The target is a tail assembly chaperone from Ancylobacter: MPIMDQLHTAQAATIPMVRVRHGSVVFDIDSLDEALAFATAHPHPGGAYEEMLRLLRGATDPEDVAEAGHAFQWWAEATNLVAGPVRC

The starting antibody Fv, numbered sequentially along each chain, is: VH: QVQLVQSGAEVKKPGASVKVSCKAFGYTFGISELHWVRQAPGQGLEWVGWIFPGIGKTNYAQKFQGRVTMTRDTSISTAYMELSRLRSDDTAVYYCARRKSGGRRDSIWGQGTMVTVSS VL: DIQMTQSPSSVSASVGDRVTIACRASESVSNKLNWYQQRPGKAPQLLIYAASTLQSGVPSRFSGSGSGTDFTLTINSLQPEDFATYYCQQGQTTRRTFGGGTKLEIK

Co-folded model of the target and the binder:
């Protein structure tokens, strides 16, 4: 079986949604792929950024995916990237 | 290196509460789920719940809903488990543990904290 | 919650023996089944994860098998340090559950 097909499916796994902001743009991040793409595109070195990236890259089963999503949420909060609950 | 160090043994009366601490060394405390597991004397392991310290999210075993509260103080890399309305069958060793995951190479357990509930 | 049933509850065996311990889940846990070893007076230690993958540093005489609901831990050629209690634990759901344990005693 092609290992690449399983890898793509695992990387699309759903995480708890985190709403993030870059400039005036707001992103709803609810997949492992999206979290990894956002974090690599908007690096904030310091704290545990590299450790959080390893968790995002290493997550293959559902519980690891959920934990990696929480690590992304923590990182986004710690670096002030979370969009507030400002009314629409 | 990576280590979890727990608070000392406690003796409590029925109806009281106990708060056990678990201090983390050698890793980023905020990004790892910390699990609590207990073991009554001569008995098996029983999962109590977990906390994700960085954001404070918790999940408790159904048996402990309403009696357990898991908290943390990230400034001192310490997690807490508080169990209220203690009964004699809450007598156990309470462990904190960081589980193995895809980004980690091992499972780490604290030394355990004996909590004795007796009249 | 998913119920985990281990059998037997205890086993008597001699050094060099082969021992098999069973673990059954009340619903499928896929391959999300861990095995822990606990020596007397010590905290549990992870032995096997994902049903069959040995944790780093675990001797090759240990093996795990199974998926879904039925799982087996096998110890080939028992050594003195293997006399301990063994627990299975499901990781399929966030509300983890352990089996009742199997105590492995010297005959």
């Amino acid at each position: 079986m092609p290992i690449m097909d399983q890898l793509h499916t695992a990387q699309a796994a759903t995480i708890p949604m985190v709403r993030v902001r870059h400039g005036s743009v707001v992103f709803d991040i609810d997949s492992l792929d999206e979290a990894l793409a956002f974090a690599t595109a908007h690096p904030h070195p310091g704290g545990a950024y590299e450790e959080m990236l390893r968790l995002l890259r290493g997550a293959t089963d559902p519980e690891d995916v959920a934990e990696a999503g929480h690590a992304f949420q923590w990182w986004a909060e710690a670096t002030n990237l979370v969009a507030g609950p400002v009314r629409c | 290196q990576v280590q979890l160090v727990q608070s000392g043994a406690e003796v409590k009366k029925p109806g009281a509460s106990v708060k056990v601490s678990c201090k983390a060394f050698g890793y980023t405390f905020g990004i790892s789920e910390l699990h609590w597991v207990r073991q009554a004397p001569g008995q098996g392991l029983e999962w109590v719940g977990w906390i994700f310290p960085g954001i404070g999210k918790t999940n408790y075993a159904q048996k402990f809903q309403g009696r357990v509260t898991m908290t943390r103080d990230t400034s001192i890399s310490t997690a807490y488990m508080e169990l209220s309305r203690l009964r004699s069958d809450d007598t156990a060793v309470y462990y904190c543990a960081r589980r193995k995951s895809g980004g980690r190479r091992d499972s780490i357990w604290g030394q355990g904290t004996m909590v004795t509930v007796s009249s | 919650d998913i119920q985990m049933t281990q059998s037997p509850s205890s086993v008597s065996a001699s050094v060099g023996d082969r021992v098999t311990i069973a673990c059954r889940a009340s619903e499928s846990v896929s391959n999300k089944l861990n095995w822990y070893q606990q020596r007397p007076g010590k905290a549990p230690q992870l032995l096997i994860y994902a049903a069959s993958t040995l944790q780093s540093g675990v001797p090759s005489r240990f093996s795990g098998s199974g998926s879904g609901t039925d799982f087996t831990l096998t110890i080939n050629s028992l050594q003195p340090e293997d006399f301990a209690t063994y627990y299975c634990q499901q990781g399929q759901t966030t509300r983890r559950t352990f089996g009742g344990g199997t105590k492995l005693e010297i005959k």

All structures and binding effects here are computed, not measured.

## Methionine at VH 31

VH Ile31 rests against the target's Glu51, Leu55, Ala71 and Trp74. Is it true that swapping isoleucine 31 to methionine weakens binding? No, predicted binding is about the same, and the starting design remains the baseline.

Methionine also reaches target Ala48 and Met52, but VH Thr28 loses Ala48, perhaps cancelling the gain.

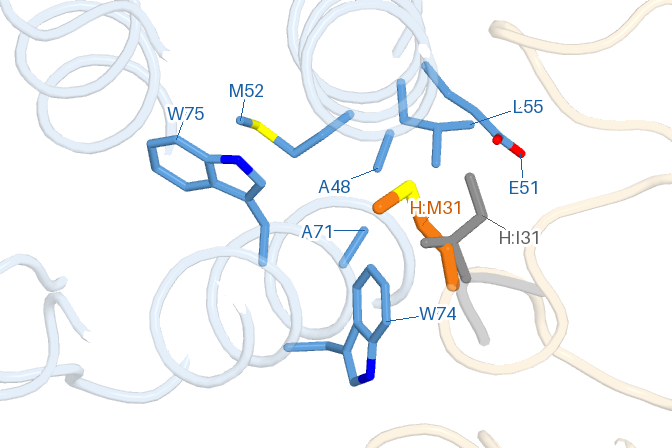
VH isoleucine 31 (gray) to methionine (orange), with target residues including Met52 and Trp74 in blue. In every panel, a dashed line is a polar contact in that particular model; the text follows the consensus of the predictions, so the two can differ.

## Proline at VH 31, aspartate at VH 103

This candidate swaps VH isoleucine 31 to proline and VH glycine 103, which grazes target Arg54 and Leu55, to aspartate. What is the net effect? A predicted loss in binding.

No reliable complex emerges. Both swaps restrict the backbone, and either could be responsible.

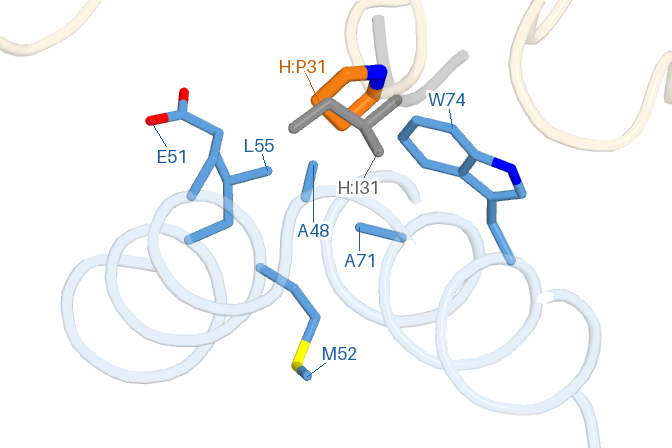
VH isoleucine 31 to proline, near target Leu55, Ala71 and Trp74.

## Lysines at VH 28 and VL 96

VH Thr28 touches target Ala48 and hydrogen-bonds to Glu51, while VL Arg96 brushes target Glu63. Is binding better or worse with threonine 28 to lysine and arginine 96 to lysine? Far worse, by prediction.

The binder's placement becomes uncertain. A long lysine may be unable to reproduce threonine's close contacts, though this pair cannot separate the two effects.

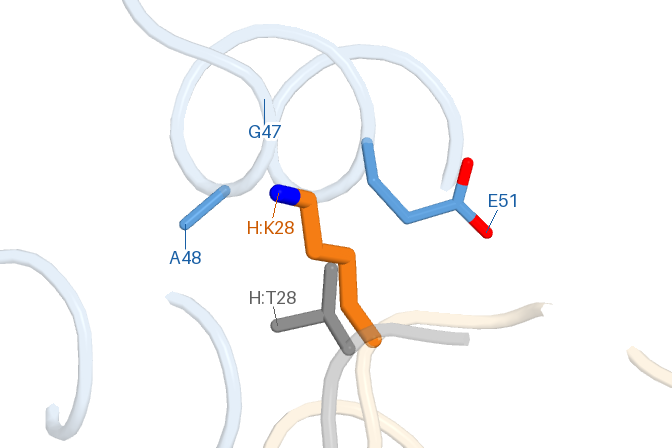
VH threonine 28 to lysine, near target Ala48 and Glu51.

## Arginine at VH 52, aspartate at VH 101

VH Phe52 lies against target Glu67, His70 and Ala71, and VH Ser101 skims target Leu55, Asp64 and Glu67. Would binding suffer with phenylalanine 52 to arginine and serine 101 to aspartate? Yes, the predicted loss is large.

There is no dependable structure to inspect. The acidic target residues may repel aspartate, or arginine may fit poorly.

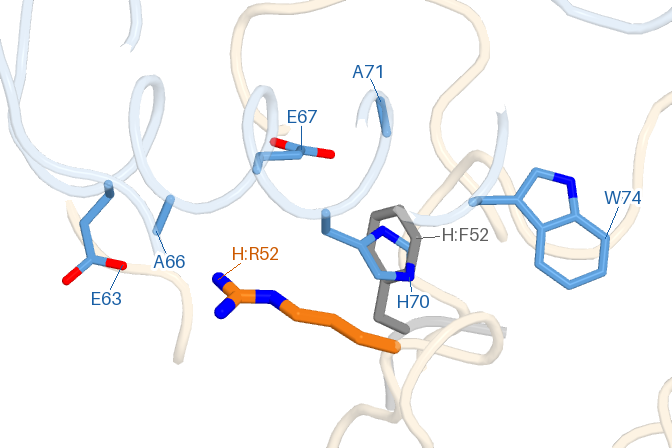
VH phenylalanine 52 to arginine, near target Glu67, His70 and Ala71.

## Methionine at VH 52

Does swapping VH phenylalanine 52 to methionine, removing the ring beside target His70, weaken binding? It does, and the predicted drop is steep.

The new contacts are unresolved, but a long, flexible hydrophobic chain seems a poor substitute here.

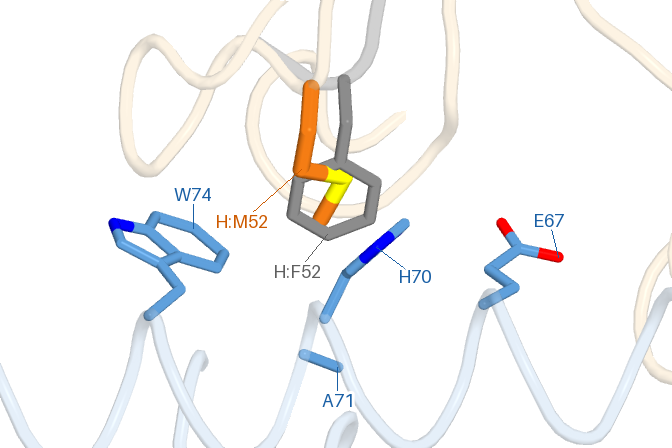
VH phenylalanine 52 to methionine, near target Glu67 and His70.

## Valine at VH 54, asparagine at VH 101

VH Gly54 just reaches target Trp74, and VH Ser101 sits by target Asp64 and Glu67. What comes of glycine 54 to valine plus serine 101 to asparagine? A large loss in computed binding.

No clear binding mode remains. Both swaps add bulk, so crowding at either site is plausible.

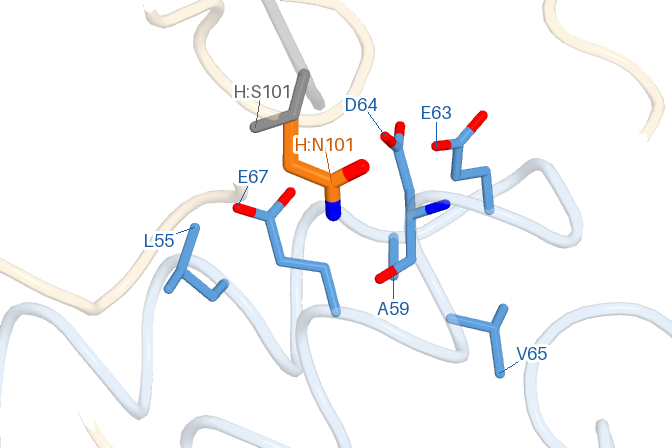
VH serine 101 to asparagine, laid onto the baseline's pose near target Asp64 and Glu67.

## Tyrosine at VH 52, serine at VH 55

VH Ile55 shares target His70 with VH Phe52 and also covers target Gln73 and Trp74. Do phenylalanine 52 to tyrosine and isoleucine 55 to serine help or hurt? They hurt predicted binding badly.

Without a trustworthy structure, the cause stays open. Serine gives up hydrophobic surface, while tyrosine adds a hydroxyl that needs room.

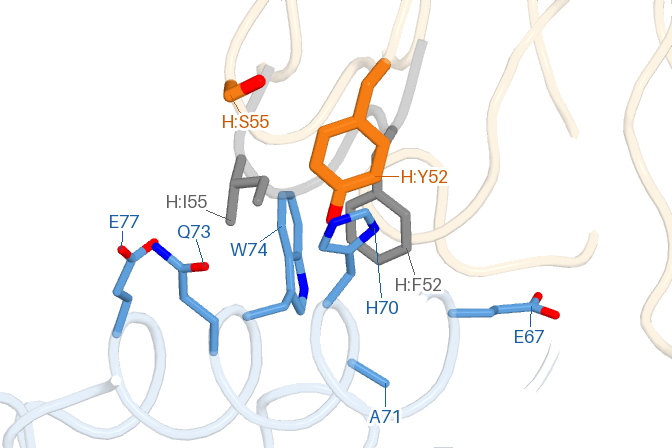
VH phenylalanine 52 to tyrosine and isoleucine 55 to serine, near target His70, Gln73 and Trp74.

## Tyrosine at VH 31

Would binding suffer on swapping VH isoleucine 31 to tyrosine, amid target Leu55, Ala71 and Trp74? Yes, it is expected to weaken.

The complex is not confidently modelled, but a rigid ring may be too large for a space that accepts flexible methionine.

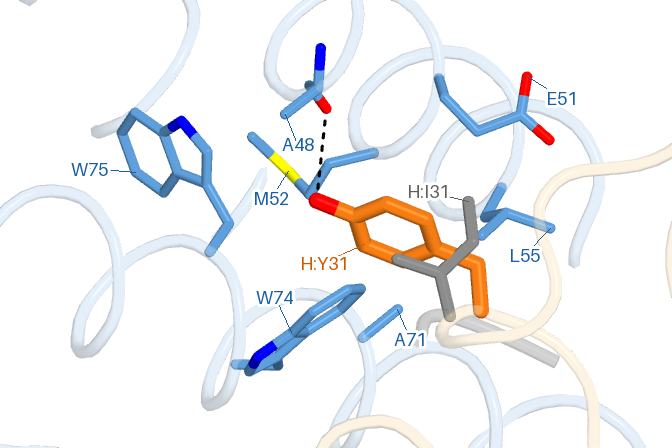
VH isoleucine 31 to tyrosine, near target Leu55, Ala71 and Trp74.

## Lysine at VL 96

VL Arg96 makes only glancing contact with target Glu63. Is it true that arginine 96 to lysine, on its own, weakens binding? True, predicted binding falls.

No firm pose explains why, but the charge is unchanged, so arginine's reach or forked tip may matter. The larger loss when VH Lys28 is also present suggests that swap does its own harm.

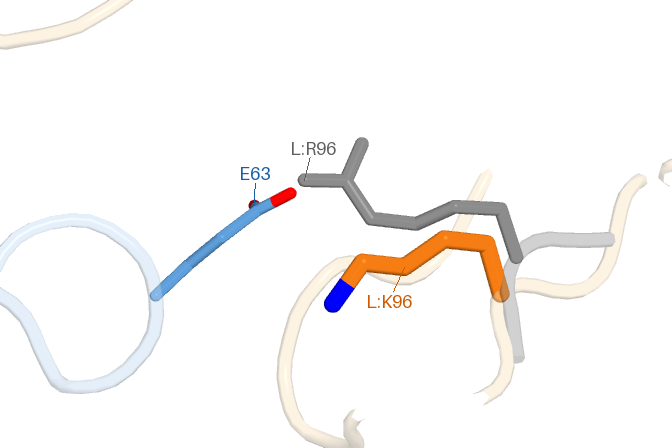
VL arginine 96 to lysine, near target Glu63.

## Valine at VH 52

What is the net effect of VH phenylalanine 52 to valine, shrinking the side chain that spans target Glu67, His70 and Ala71? A predicted gain, and this candidate becomes the baseline.

Valine keeps only His70. However, VH Ser32 gains a hydrogen bond to target Glu67, and VH Arg105 forms salt bridges with target Asp61 and Glu63. VH Glu33 no longer presses against the like-charged Glu67, although VH Thr28 loses its hydrogen bond to target Glu51. A compact side chain may let the binder settle with its charges better matched.

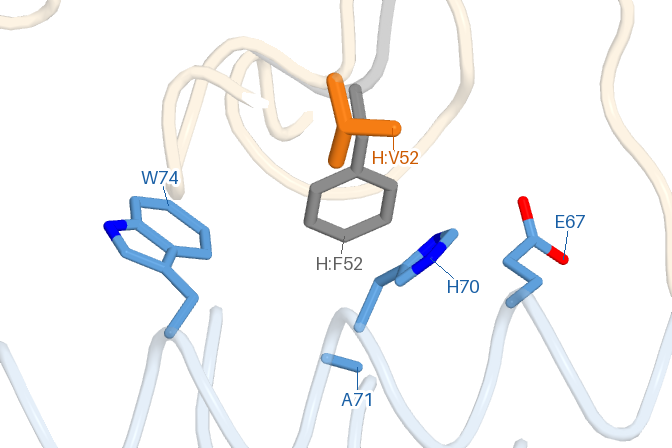
VH phenylalanine 52 to valine, near target Glu67, His70 and Ala71.

## Serine at VH 105

VH Arg105 now pairs with target Asp61 and Glu63. Is binding better or worse with arginine 105 to serine? Neither, the prediction is about the same, so arginine stays.

Serine makes no lasting contact, but VH Arg99 picks up salt bridges to target Asp64 and Glu67 and a hydrogen bond to the Glu63 backbone. One arginine seems to cover for another.

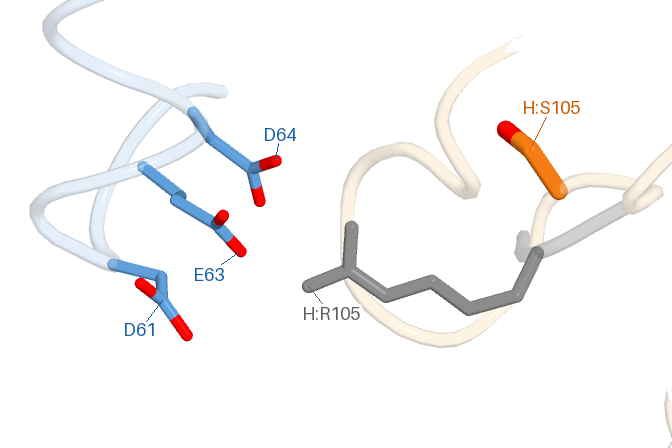
VH arginine 105 to serine, near target Asp61, Glu63 and Asp64.

## Methionine at VH 31, alongside Val52

In this baseline, VH Ile31 contacts target Glu51, Glu67, Ala71 and Trp74. Would isoleucine 31 to methionine harm binding now? Yes, predicted binding falls sharply.

No convincing pose is found. The same swap is neutral alongside VH Phe52, so the fit with valine may leave less room for a long side chain.

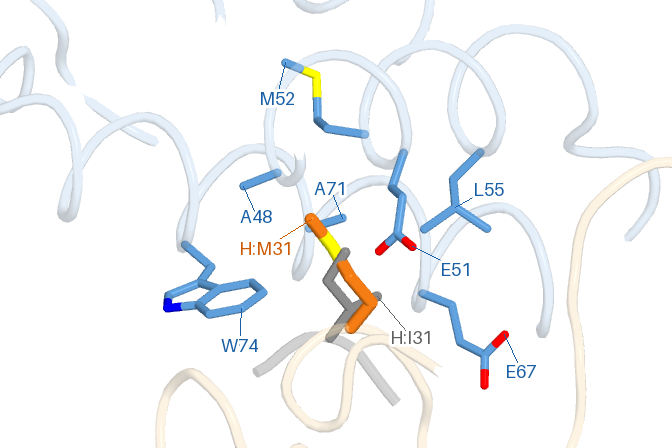
VH isoleucine 31 to methionine, near target Glu51, Glu67 and Trp74.

## Proline at VH 30, glutamine at VH 100

VH Gly30 grazes target Trp74, and VH Lys100 sits near another positive charge, target Arg54. Is it true that glycine 30 to proline with lysine 100 to glutamine weakens binding? True, and by a wide predicted margin.

The resulting contacts are uncertain. Glutamine should ease repulsion, which casts suspicion on proline without proving the case.

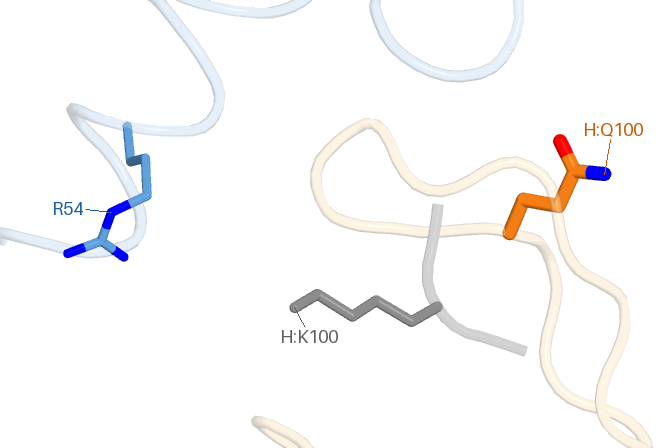
VH lysine 100 to glutamine, near target Arg54.

## Proline at VH 30

What does VH glycine 30 to proline do by itself, at the edge of target Trp74? It causes a large predicted loss.

Proline alone is therefore enough. No settled structure shows why, but its ring may forbid a loop shape that glycine allows.

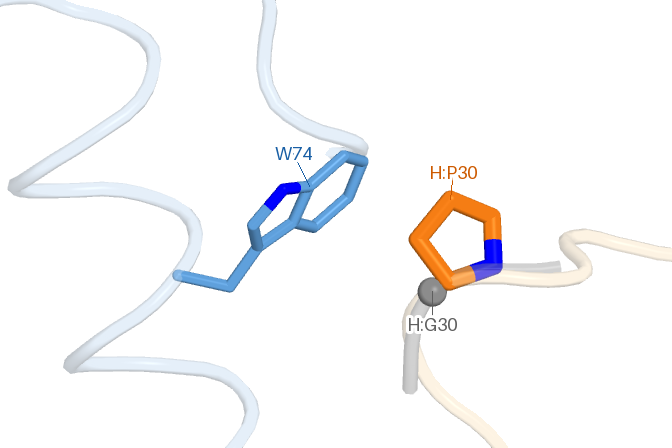
VH glycine 30 to proline, near target Trp74.

## Threonine at VH 57

VH Lys57 leans on target His70. Does a candidate with lysine 57 to threonine bind better or worse? Worse, according to the prediction.

Threonine has no stable contact with the target, probably because it is too short to reach the histidine.

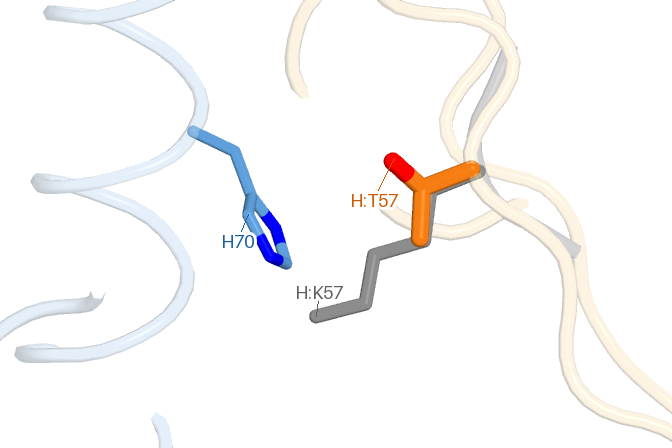
VH lysine 57 to threonine, near target His70.

## Glycine at VH 100

Would binding suffer with VH lysine 100 to glycine, removing the side chain near target Arg54? No, it is predicted to hold steady, and the baseline stands.

Glycine makes no persistent contact, and VH Arg105 loses its salt bridges to target Asp61 and Glu63. That may offset any relief from repulsion.

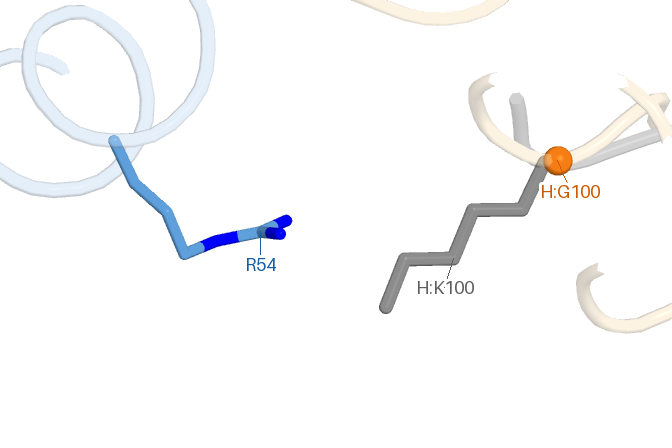
VH lysine 100 to glycine, near target Arg54.

## Asparagine at VH 28

VH Thr28 now rests on target Ala48 and Trp74. Does threonine 28 to asparagine weaken binding? Yes, computed binding is far poorer.

The binder cannot be placed reliably. Asparagine lacks threonine's methyl group and may suit these nonpolar neighbours less well.

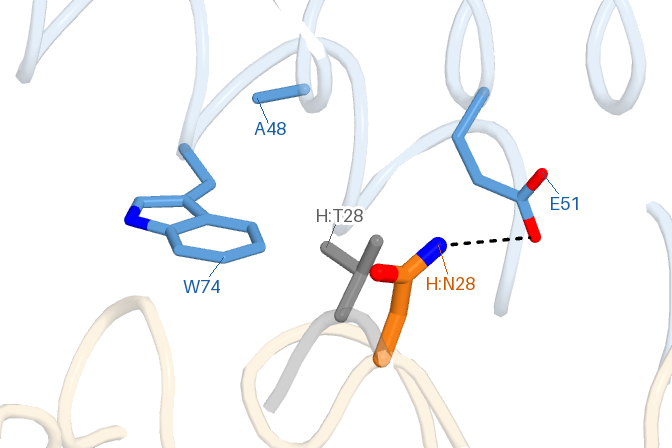
VH threonine 28 to asparagine, near target Ala48, Glu51 and Trp74.

## Proline at VH 31, tyrosine at VH 104

VH Ile31 sits against target Glu51, Glu67, Ala71 and Trp74, while VH Arg104 has no consistent partner in this baseline. What is the net effect of isoleucine 31 to proline with arginine 104 to tyrosine? A large predicted gain, and both swaps join the baseline.

Pro31 nestles against target Leu55, Ala71 and Trp74. Tyr104 hydrogen-bonds to target Glu51 and lies across Glu51, Leu55 and Glu67. VH Thr28 also meets Glu51, and the VH Gly103 backbone hydrogen-bonds to target Arg54, while VH Arg105 loses its salt bridges. Compact proline may make room for tyrosine, but neither swap is tested alone, so the credit belongs to the pair.

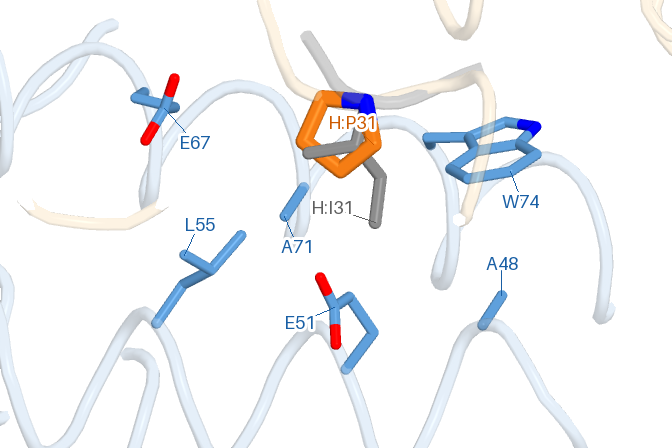
VH isoleucine 31 to proline, near target Leu55, Ala71 and Trp74.

## What this target wants

The best design overall carries VH Pro31, Val52 and Tyr104, and is predicted to bind far better than the start: VH: QVQLVQSGAEVKKPGASVKVSCKAFGYTFGPSELHWVRQAPGQGLEWVGWIVPGIGKTNYAQKFQGRVTMTRDTSISTAYMELSRLRSDDTAVYYCARRKSGGYRDSIWGQGTMVTVSS VL: DIQMTQSPSSVSASVGDRVTIACRASESVSNKLNWYQQRPGKAPQLLIYAASTLQSGVPSRFSGSGSGTDFTLTINSLQPEDFATYYCQQGQTTRRTFGGGTKLEIK

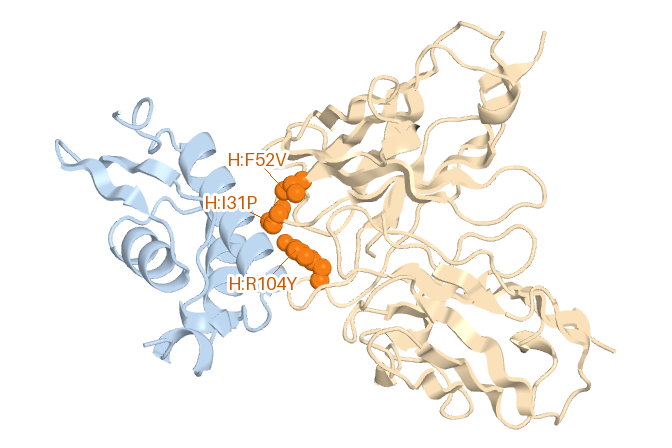
The final complex, with the target pale blue, the binder pale orange, and VH Pro31, Val52 and Tyr104 as orange spheres.

The predictions favor compact side chains against the target's helices: VH Thr28 and Pro31 by Trp74, VH Val52 on His70, and VH Ile55 across His70, Gln73 and Trp74. Proline is favored together with VH Tyr104, whose aromatic side chain covers target Leu55 and hydrogen-bonds to Glu51.

Polar contacts surround this core. VH Arg99 and VL Arg96 pair with target Glu63, while the small VH residues Ser101, Gly102 and Gly103 hydrogen-bond to target Glu67, Asp64 and Arg54, respectively. VH 100 and 105 appear more forgiving.

The predictions disfavor proline at VH 30, lysine or asparagine at VH 28, long or bulky residues at VH 52 and generally at VH 31, and shortening VH Lys57 or VL Arg96. Position 31 in particular needs to be judged together with the residues around it.